# Fitting a nanobody to a plant glutaredoxin

A cysteine, the second of an adjacent pair, sits in a helix of glutaredoxin-C9-like from Impatiens glandulifera. Around it, histidines, nonpolar side chains and an aspartate make up our target site.

Target sequence: MSKLTIPIPIPKDDYHVMKNMISQNAVTIVGMRDCCMVHVVEHLIHGFGARLTTYNIDEEDKMNALDQLGRIINGVGEDKVSYKQLPLVFIGGRLFGGVDRVISSHVRAELIPALKEVGAMWV

Starting nanobody: EVQLVESGGGVVQPGGSLRLSCAASGFDIYDYLMSWVRQAPGKGPEWVSWILSFIGLIFYADSVKGRFTISRDNSKNTLYLQMNSLRPEDTALYYCATDDVYTGRRISSSQGTLVTVSS

Backbone model:
Amino acid sequence: MSKLTIPIPIPKDDYHVMKNMISQNAVTIVGMRDCCMVHVVEHLIHGFGARLTTYNIDEEDKMNALDQLGRIINGVGEDKVSYKQLPLVFIGGRLFGGVDRVISSHVRAELIPALKEVGAMWV
Amino acid sequence: EVQLVESGGGVVQPGGSLRLSCAASGFDIYDYLMSWVRQAPGKGPEWVSWILSFIGLIFYADSVKGRFTISRDNSKNTLYLQMNSLRPEDTALYYCATDDVYTGRRISSSQGTLVTVSS
């Protein structure tokens, strides 16, 4: 079946991009493009020498990307992810949490061990 | 009532220095993301520097590293930006901003102070 004759570009398939990125990288941050807290979390984690990848959600794709992110985290038919929950951080392919979880884990000296466990950092 | 009032802008020659101040009221700057943002004529806003004091985290844009220093005086609840070795490309409106760490929401920003670097 050919769908490649459409003159308008096919909408971005965020689900497969996000799912592959989350599964293939030790640390993945999913957040809105130009969000200050994405920038803060990136800087914190990068400052430890940890590898990370960021999936940036553009405003025009916001509703579709949030729906697709919800499918990754909660499964089909579950409640959607709210933009207020972003950014979300995945460590070792599993949801670690939002900014509050990242910051509290850092304060409790739990973040670096979690990063080391998945091989995100130098030993 | 949350307020941010900045000062210290002006006209300076290339290679010169300025110190910007941002006095905060209505909240403790220690608990929030405090940032300096600049916007050059015809361009979008750019993060210059920010500080998140309670975890000791500081950021500088690559274009200002080694020339600008962010600092704070918690007893005066005031944020500073020391700008040294200024270049014409640093010309911009500079303002300070406060964001809630957990929601990422912009709480307040100052009106801005113009910094002009020209001979």

All structures here are modelled, and their binding outcomes are predicted rather than measured. Numbering runs sequentially along each chain, not by antibody convention.

## The cysteine patch and the CDR3 loop

Binder Leu33, in CDR1, touches target Cys36 and Val40, and binder Asp99, in CDR3, also meets that cysteine. Do L33Y and D99V send predicted binding up, down, or leave it flat? Far down. No reliable pose emerges, so neither swap can be singled out.

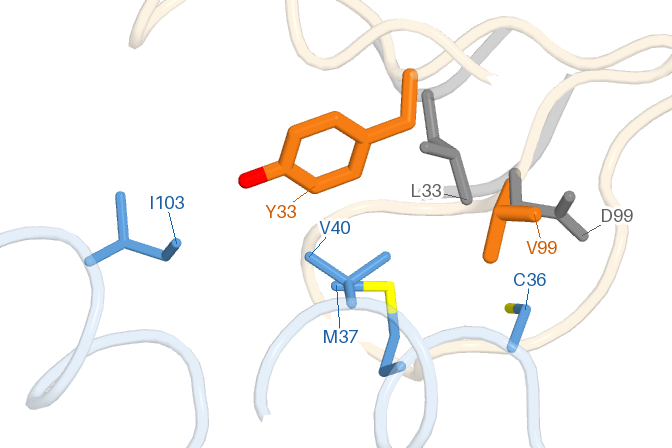
L33Y and D99V overlaid on the earlier pose near target Cys36 and Val40, with old side chains gray, new ones orange and target residues blue. Throughout, dashed lines are the polar contacts of just the one model drawn; the description keeps to bonds found in a majority of the models.

Binder Ile58 hydrogen-bonds through its backbone to target His43, while binder Tyr102 rests on target Asp100 and Ile103. Would you expect I58L with Y102R to help? No, predicted engagement seems unaffected, and the starting design stays. Leucine keeps the backbone bond and arginine only grazes the target, suggesting this tyrosine is dispensable.

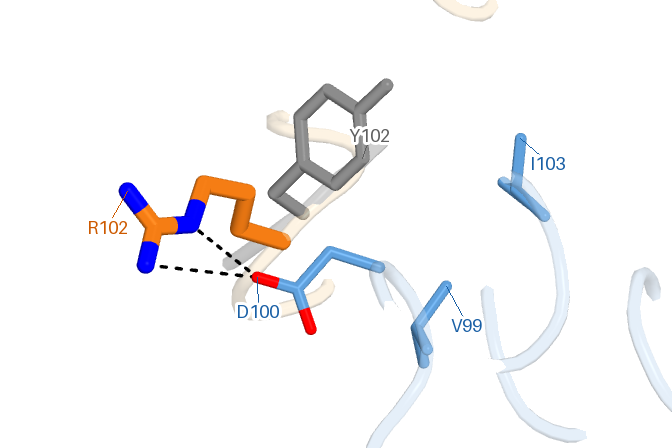
Y102R beside target Val99, Asp100 and Ile103.

In CDR3, Gly104 brushes target Cys36 and Met37, and Arg105 has no steady partner. Do G104S and R105E improve affinity? Yes, predicted affinity is better, and both carry forward. Serine packs against target Met37 and hydrogen-bonds to the Leu86 backbone, possibly anchoring the loop. Glutamate skims target Tyr83 and Lys84, where its negative charge may suit the lysine.

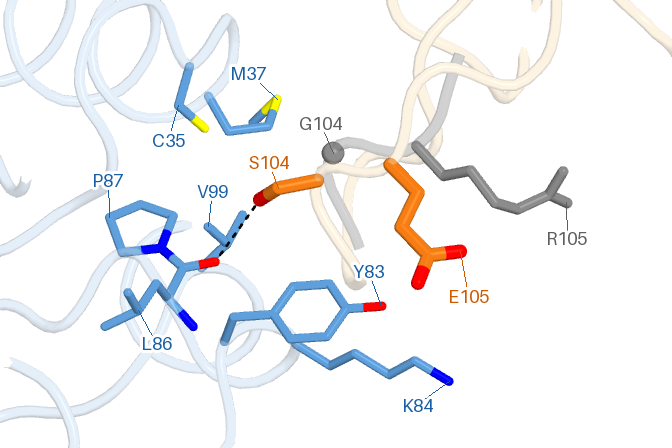
G104S and R105E near target Met37, Lys84 and Leu86.

Binder Leu52, in CDR2, lightly touches target Val40 and Ile103, while binder Asp99 lies against target Cys36. Up, down, or flat for L52F with D99I? Far down in the prediction, with no dependable pose. Both designs replacing this aspartate with a branched, nonpolar residue fare badly, though each includes another swap.

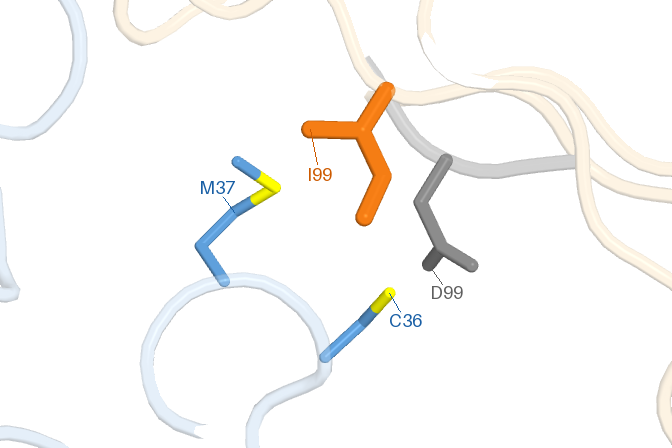
D99I beside target Cys36 and Met37.

## Along the histidine helix

Binder Leu57 covers target His43 and Leu44, next to the backbone bond from binder Ile58. Should L57W with I58L help engagement? No, it is expected to hinder it. Tryptophan reaches target Val40, Leu44, Ile103 and His106, but the backbone bond disappears and binder Trp50 stops packing against target His39. Since I58L kept that bond earlier, the bulky ring is the likelier cause.

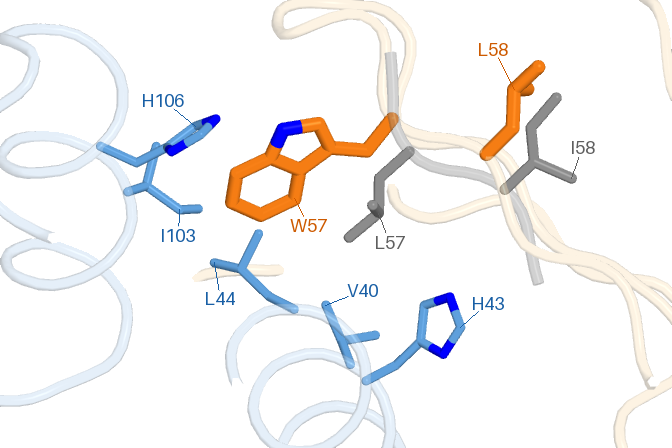
L57W and I58L near target His43, Leu44 and His106.

Do L57Y and I58E, replacing the same contacts with target His43 and Leu44, give better affinity than the best design so far? No, predicted affinity is far poorer. The model cannot place the binder confidently, so contacts offer no explanation.

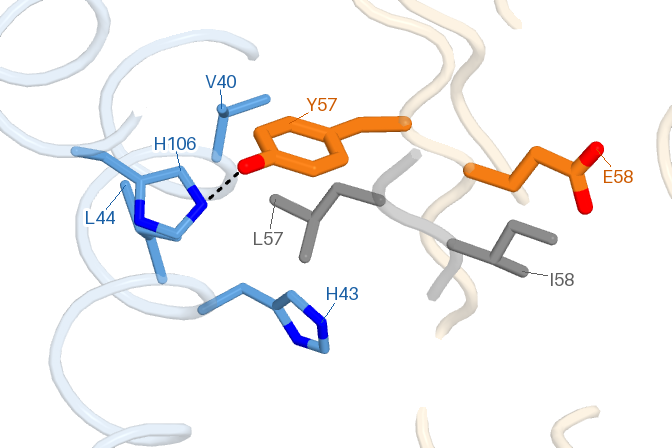
L57Y and I58E near target Val40, His43 and Leu44.

Binder Phe59 leans on target His39 and His43, and binder Tyr102 on target Asp100. Which way does binding move with F59N and Y102D? Sharply down, the model predicts. Asparagine retains only target His43, and the hydrogen bonds from binder Trp50 and Ile58 vanish, although binder Trp47 gains one. The new aspartate sits near target Asp100, so repulsion probably compounds the loss of aromatic packing.

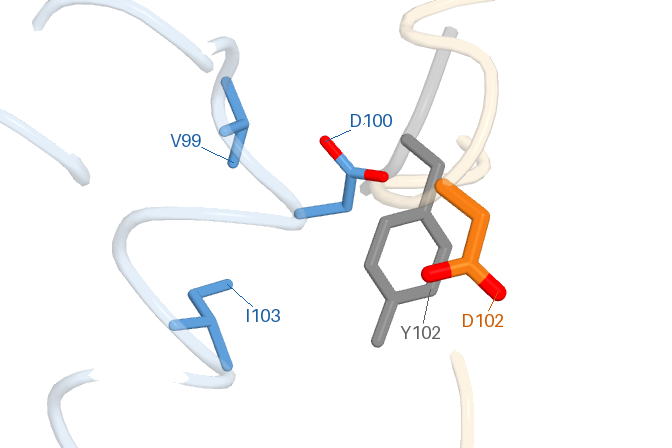
Y102D beside target Val99, Asp100 and Ile103.

## Spanning the two helices

Binder Val101, in CDR3, touches target Met37. Would you expect V101Y to help? No, it is predicted to hinder engagement severely. Tyrosine keeps target Met37 and adds Val99 and Ile103, so the contacts alone do not explain the drop.

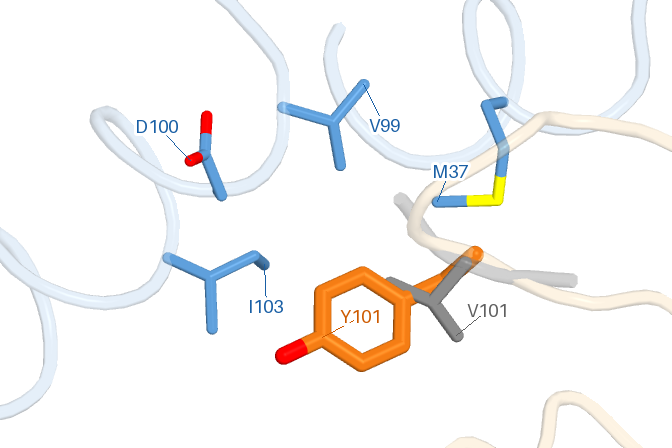
V101Y among target Met37, Val99 and Ile103.

Binder Trp50, at the edge of CDR2, hydrogen-bonds to target His39 and packs against it, Val40 and His43. Does W50S with V101Y beat the best design so far? Yes, computed affinity is better, and both swaps are kept.

The pose shifts. Serine only grazes target Cys36 and Val40, while tyrosine meets target Ile103. Binder Ser35, Trp47 and Ile55 gain target Cys36, His43 and Ile103 respectively, as binder Phe54 and Leu57 lose packing. Only W50S separates this design from the previous one, so removing bulk plausibly allows a pose that suits the tyrosine.

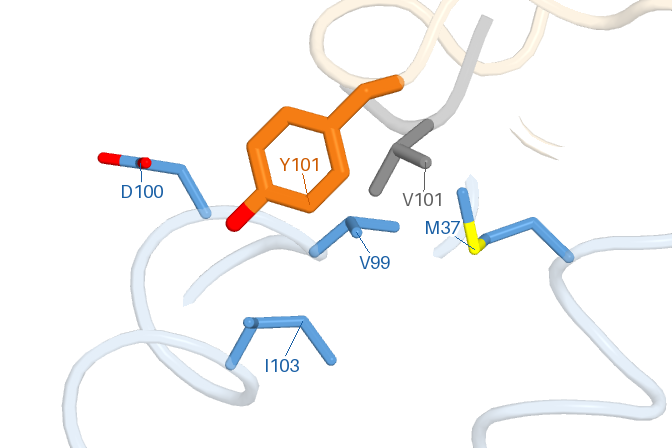
V101Y near target Met37, Asp100 and Ile103.

Binder Ser50 now skims target Cys36 and Val40, and binder Ile55 contacts target Ile103. Up, down, or flat for S50W with I55L? Predicted binding goes far down, without a trustworthy pose. Binder Trp50 and Tyr101 again seem incompatible, although I55L may contribute.

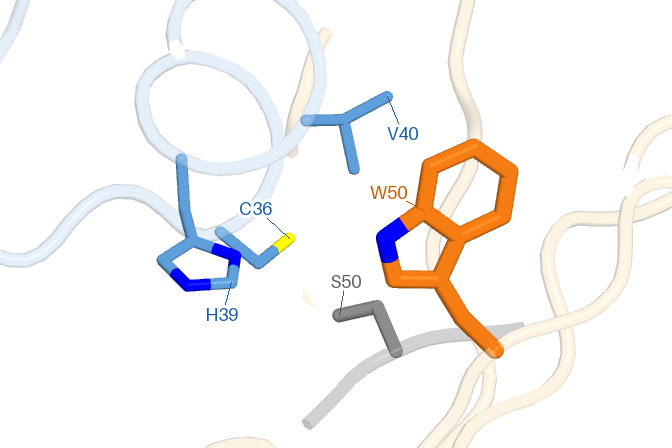
S50W beside target Cys36, His39 and Val40.

Binder Tyr102 still rests on target Asp100. Would Y102R alone help here? Yes, it is predicted to help, and it carries forward. Arginine packs against the aspartate, where opposite charges probably favor it. Binder Leu52, Ile55 and Asp99 gain target Ile103, Val107 and Met37 respectively, while binder Leu33 loosens from target Cys36 and binder Thr103 from target Gln85. This swap brought no gain earlier alongside I58L, so its value may depend on the new pose.

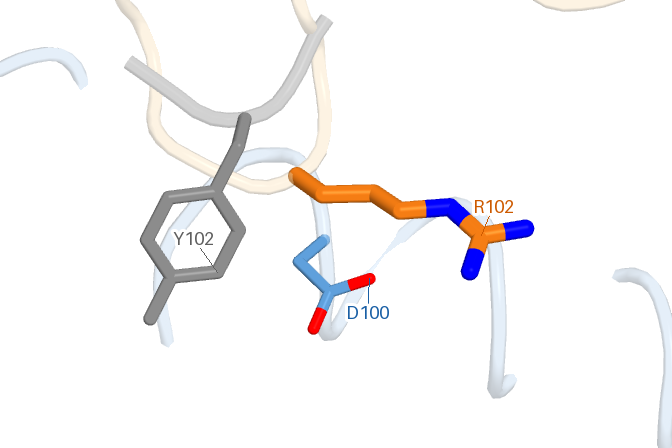
Y102R beside target Asp100.

## Around Met37 and the neighboring loop

Binder Thr103 makes only glancing contact with target Gln85. Does T103S improve affinity? No, modelled affinity is about equal, and threonine stays. Serine touches just as lightly, suggesting the missing methyl group does little.

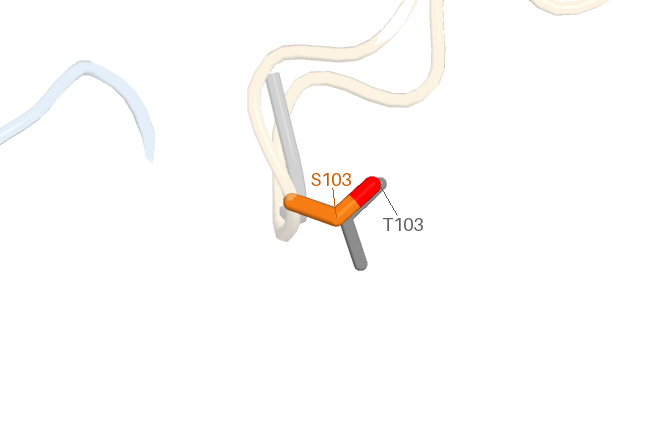
T103S, with no target residue close enough to draw.

Binder Tyr101 now covers target Val99, Asp100 and Ile103, with a backbone-to-backbone hydrogen bond to the aspartate. Binder Ser104 meets target Met37. Do Y101V and S104P move binding up, down, or neither? Far down, by prediction, with no settled pose. Losing the ring may cost packing, and proline may distort CDR3.

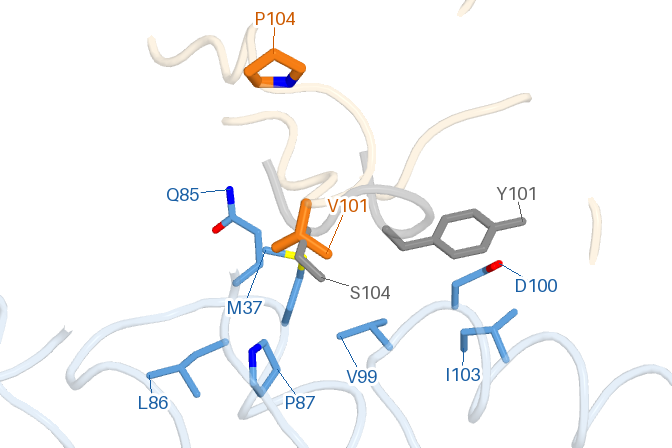
Y101V and S104P overlaid on the earlier pose near target Met37, Leu86 and Asp100.

Binder Leu33 sits against target Met37 and Val40, while binder Thr103 brushes target Gln85. Should L33W with T103Q help? No, predicted engagement suffers greatly. Glutamine remains peripheral and tryptophan adds target Ile103, but the pose shifts. Binder Leu52 and Ile55 lose that isoleucine, and binder Tyr60 loses its backbone bond to target His43. The large ring probably crowds the interface.

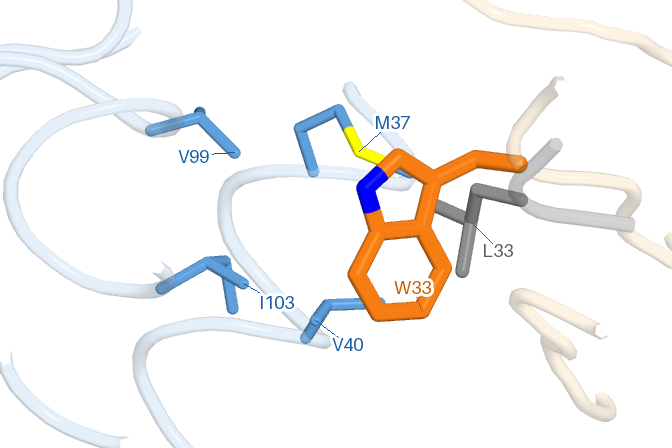
L33W among target Met37, Val40 and Ile103.

Binder Tyr101 spans target Val99, Asp100 and Ile103, and binder Arg102 shares the aspartate. Do Y101I and R102G improve affinity? No, predicted affinity is about equal, and neither is kept. Isoleucine holds target Val99 and Ile103, glycine scarcely reaches target Asp100, and binder Ile55 loses target Ile103. Nonpolar coverage may matter more here than the ring itself.

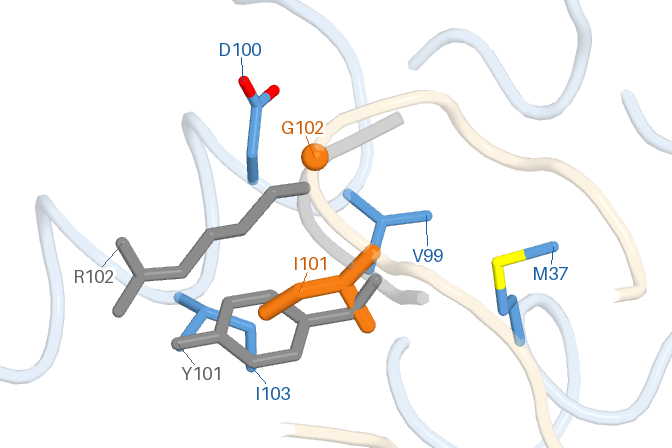
Y101I and R102G near target Val99, Asp100 and Ile103.

Binder Leu52 contacts target Ile103, and binder Ser104 contacts target Met37. Up, down, or flat for L52M with S104M? Flat in the model, so the best design so far stands. Binder Met52 keeps its partner, while binder Met104 adds target Gln85, Leu86, Pro87, Gly98 and Val99. The cost of ordering a flexible side chain may offset that wider reach.

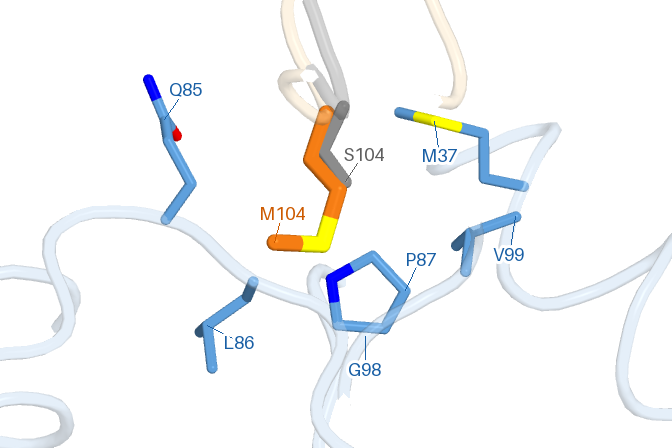
S104M near target Met37, Gln85, Leu86 and Pro87.

## The face around Val40

Binder Phe59, just beyond CDR2, now covers target Val40, His43 and Leu44. Would you expect F59L to help? No, predicted engagement weakens. Leucine loses target Leu44, and binder Tyr60 loses its backbone bond to target His43. The ring likely both fills this surface and positions the neighboring backbone.

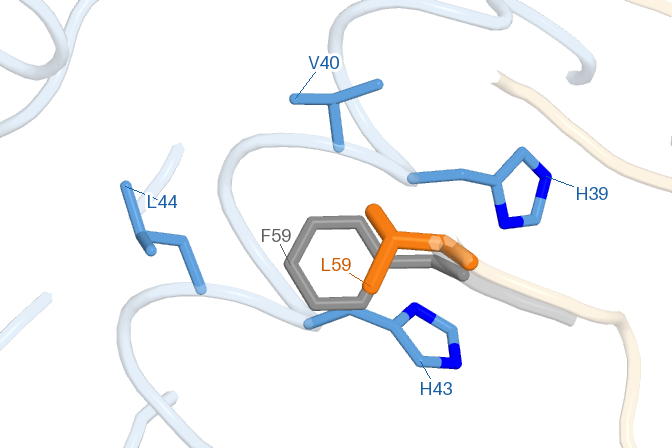
F59L beside target Val40, His43 and Leu44.

Binder Ser50 lightly meets target Cys36 and Val40, and binder Arg102 lies against target Asp100. Do S50Y and R102Q improve on the best design so far? No, computed affinity is far poorer, with no reliable pose. This fits the inference that the shifted pose has little room at binder position 50, though losing the charge may also matter.

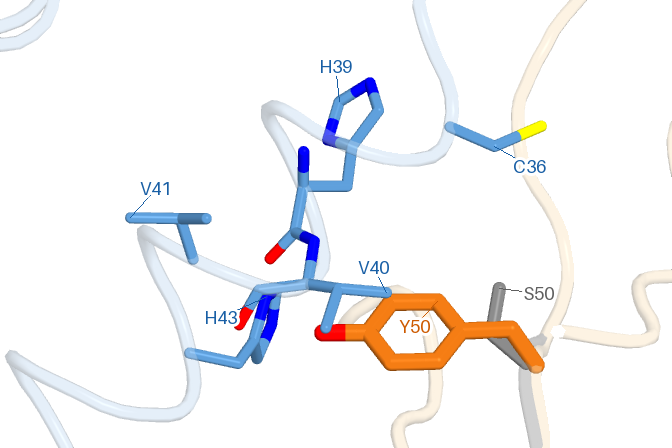
S50Y overlaid on the earlier pose near target Cys36, His39 and Val40.

## The whole interface

The best design overall carries W50S, V101Y, Y102R, G104S and R105E, and is predicted to bind far better than the start.

Final nanobody: EVQLVESGGGVVQPGGSLRLSCAASGFDIYDYLMSWVRQAPGKGPEWVSSILSFIGLIFYADSVKGRFTISRDNSKNTLYLQMNSLRPEDTALYYCATDDYRTSERISSSQGTLVTVSS

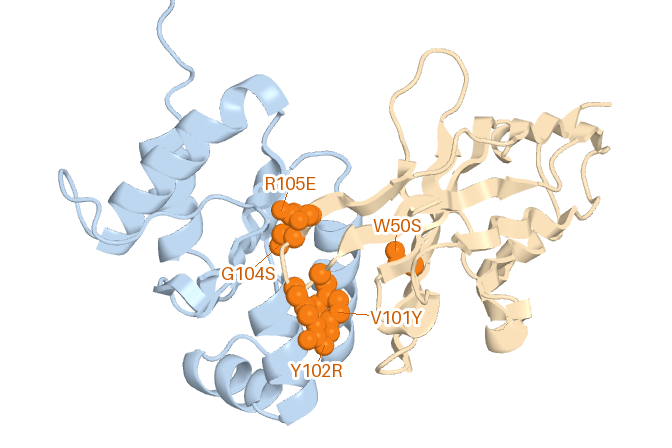
The final complex, with the target pale blue, the binder pale orange and the changed side chains as orange spheres.

The predictions favor a binder that covers both helices without crowding them. Binder Leu33, Trp47 and the aromatic Phe59 cover the helix from target Cys36 to Leu44, supported by a backbone hydrogen bond to target His43. Nonpolar side chains at binder positions 52 and 55 join Tyr101 around target Ile103, with that tyrosine favored when paired with a small Ser50.

They also favor arginine at binder position 102, facing target Asp100, and the pairing of binder Ser104 and Glu105 beside the target loop. They argue against large rings at binder positions 33, 57 and, in this pose, 50, and against shrinking Phe59. Replacing binder Asp99 with a nonpolar residue, or introducing an acid at 102 or proline at 104, also looks unfavorable, though most of these cautions rest on paired swaps.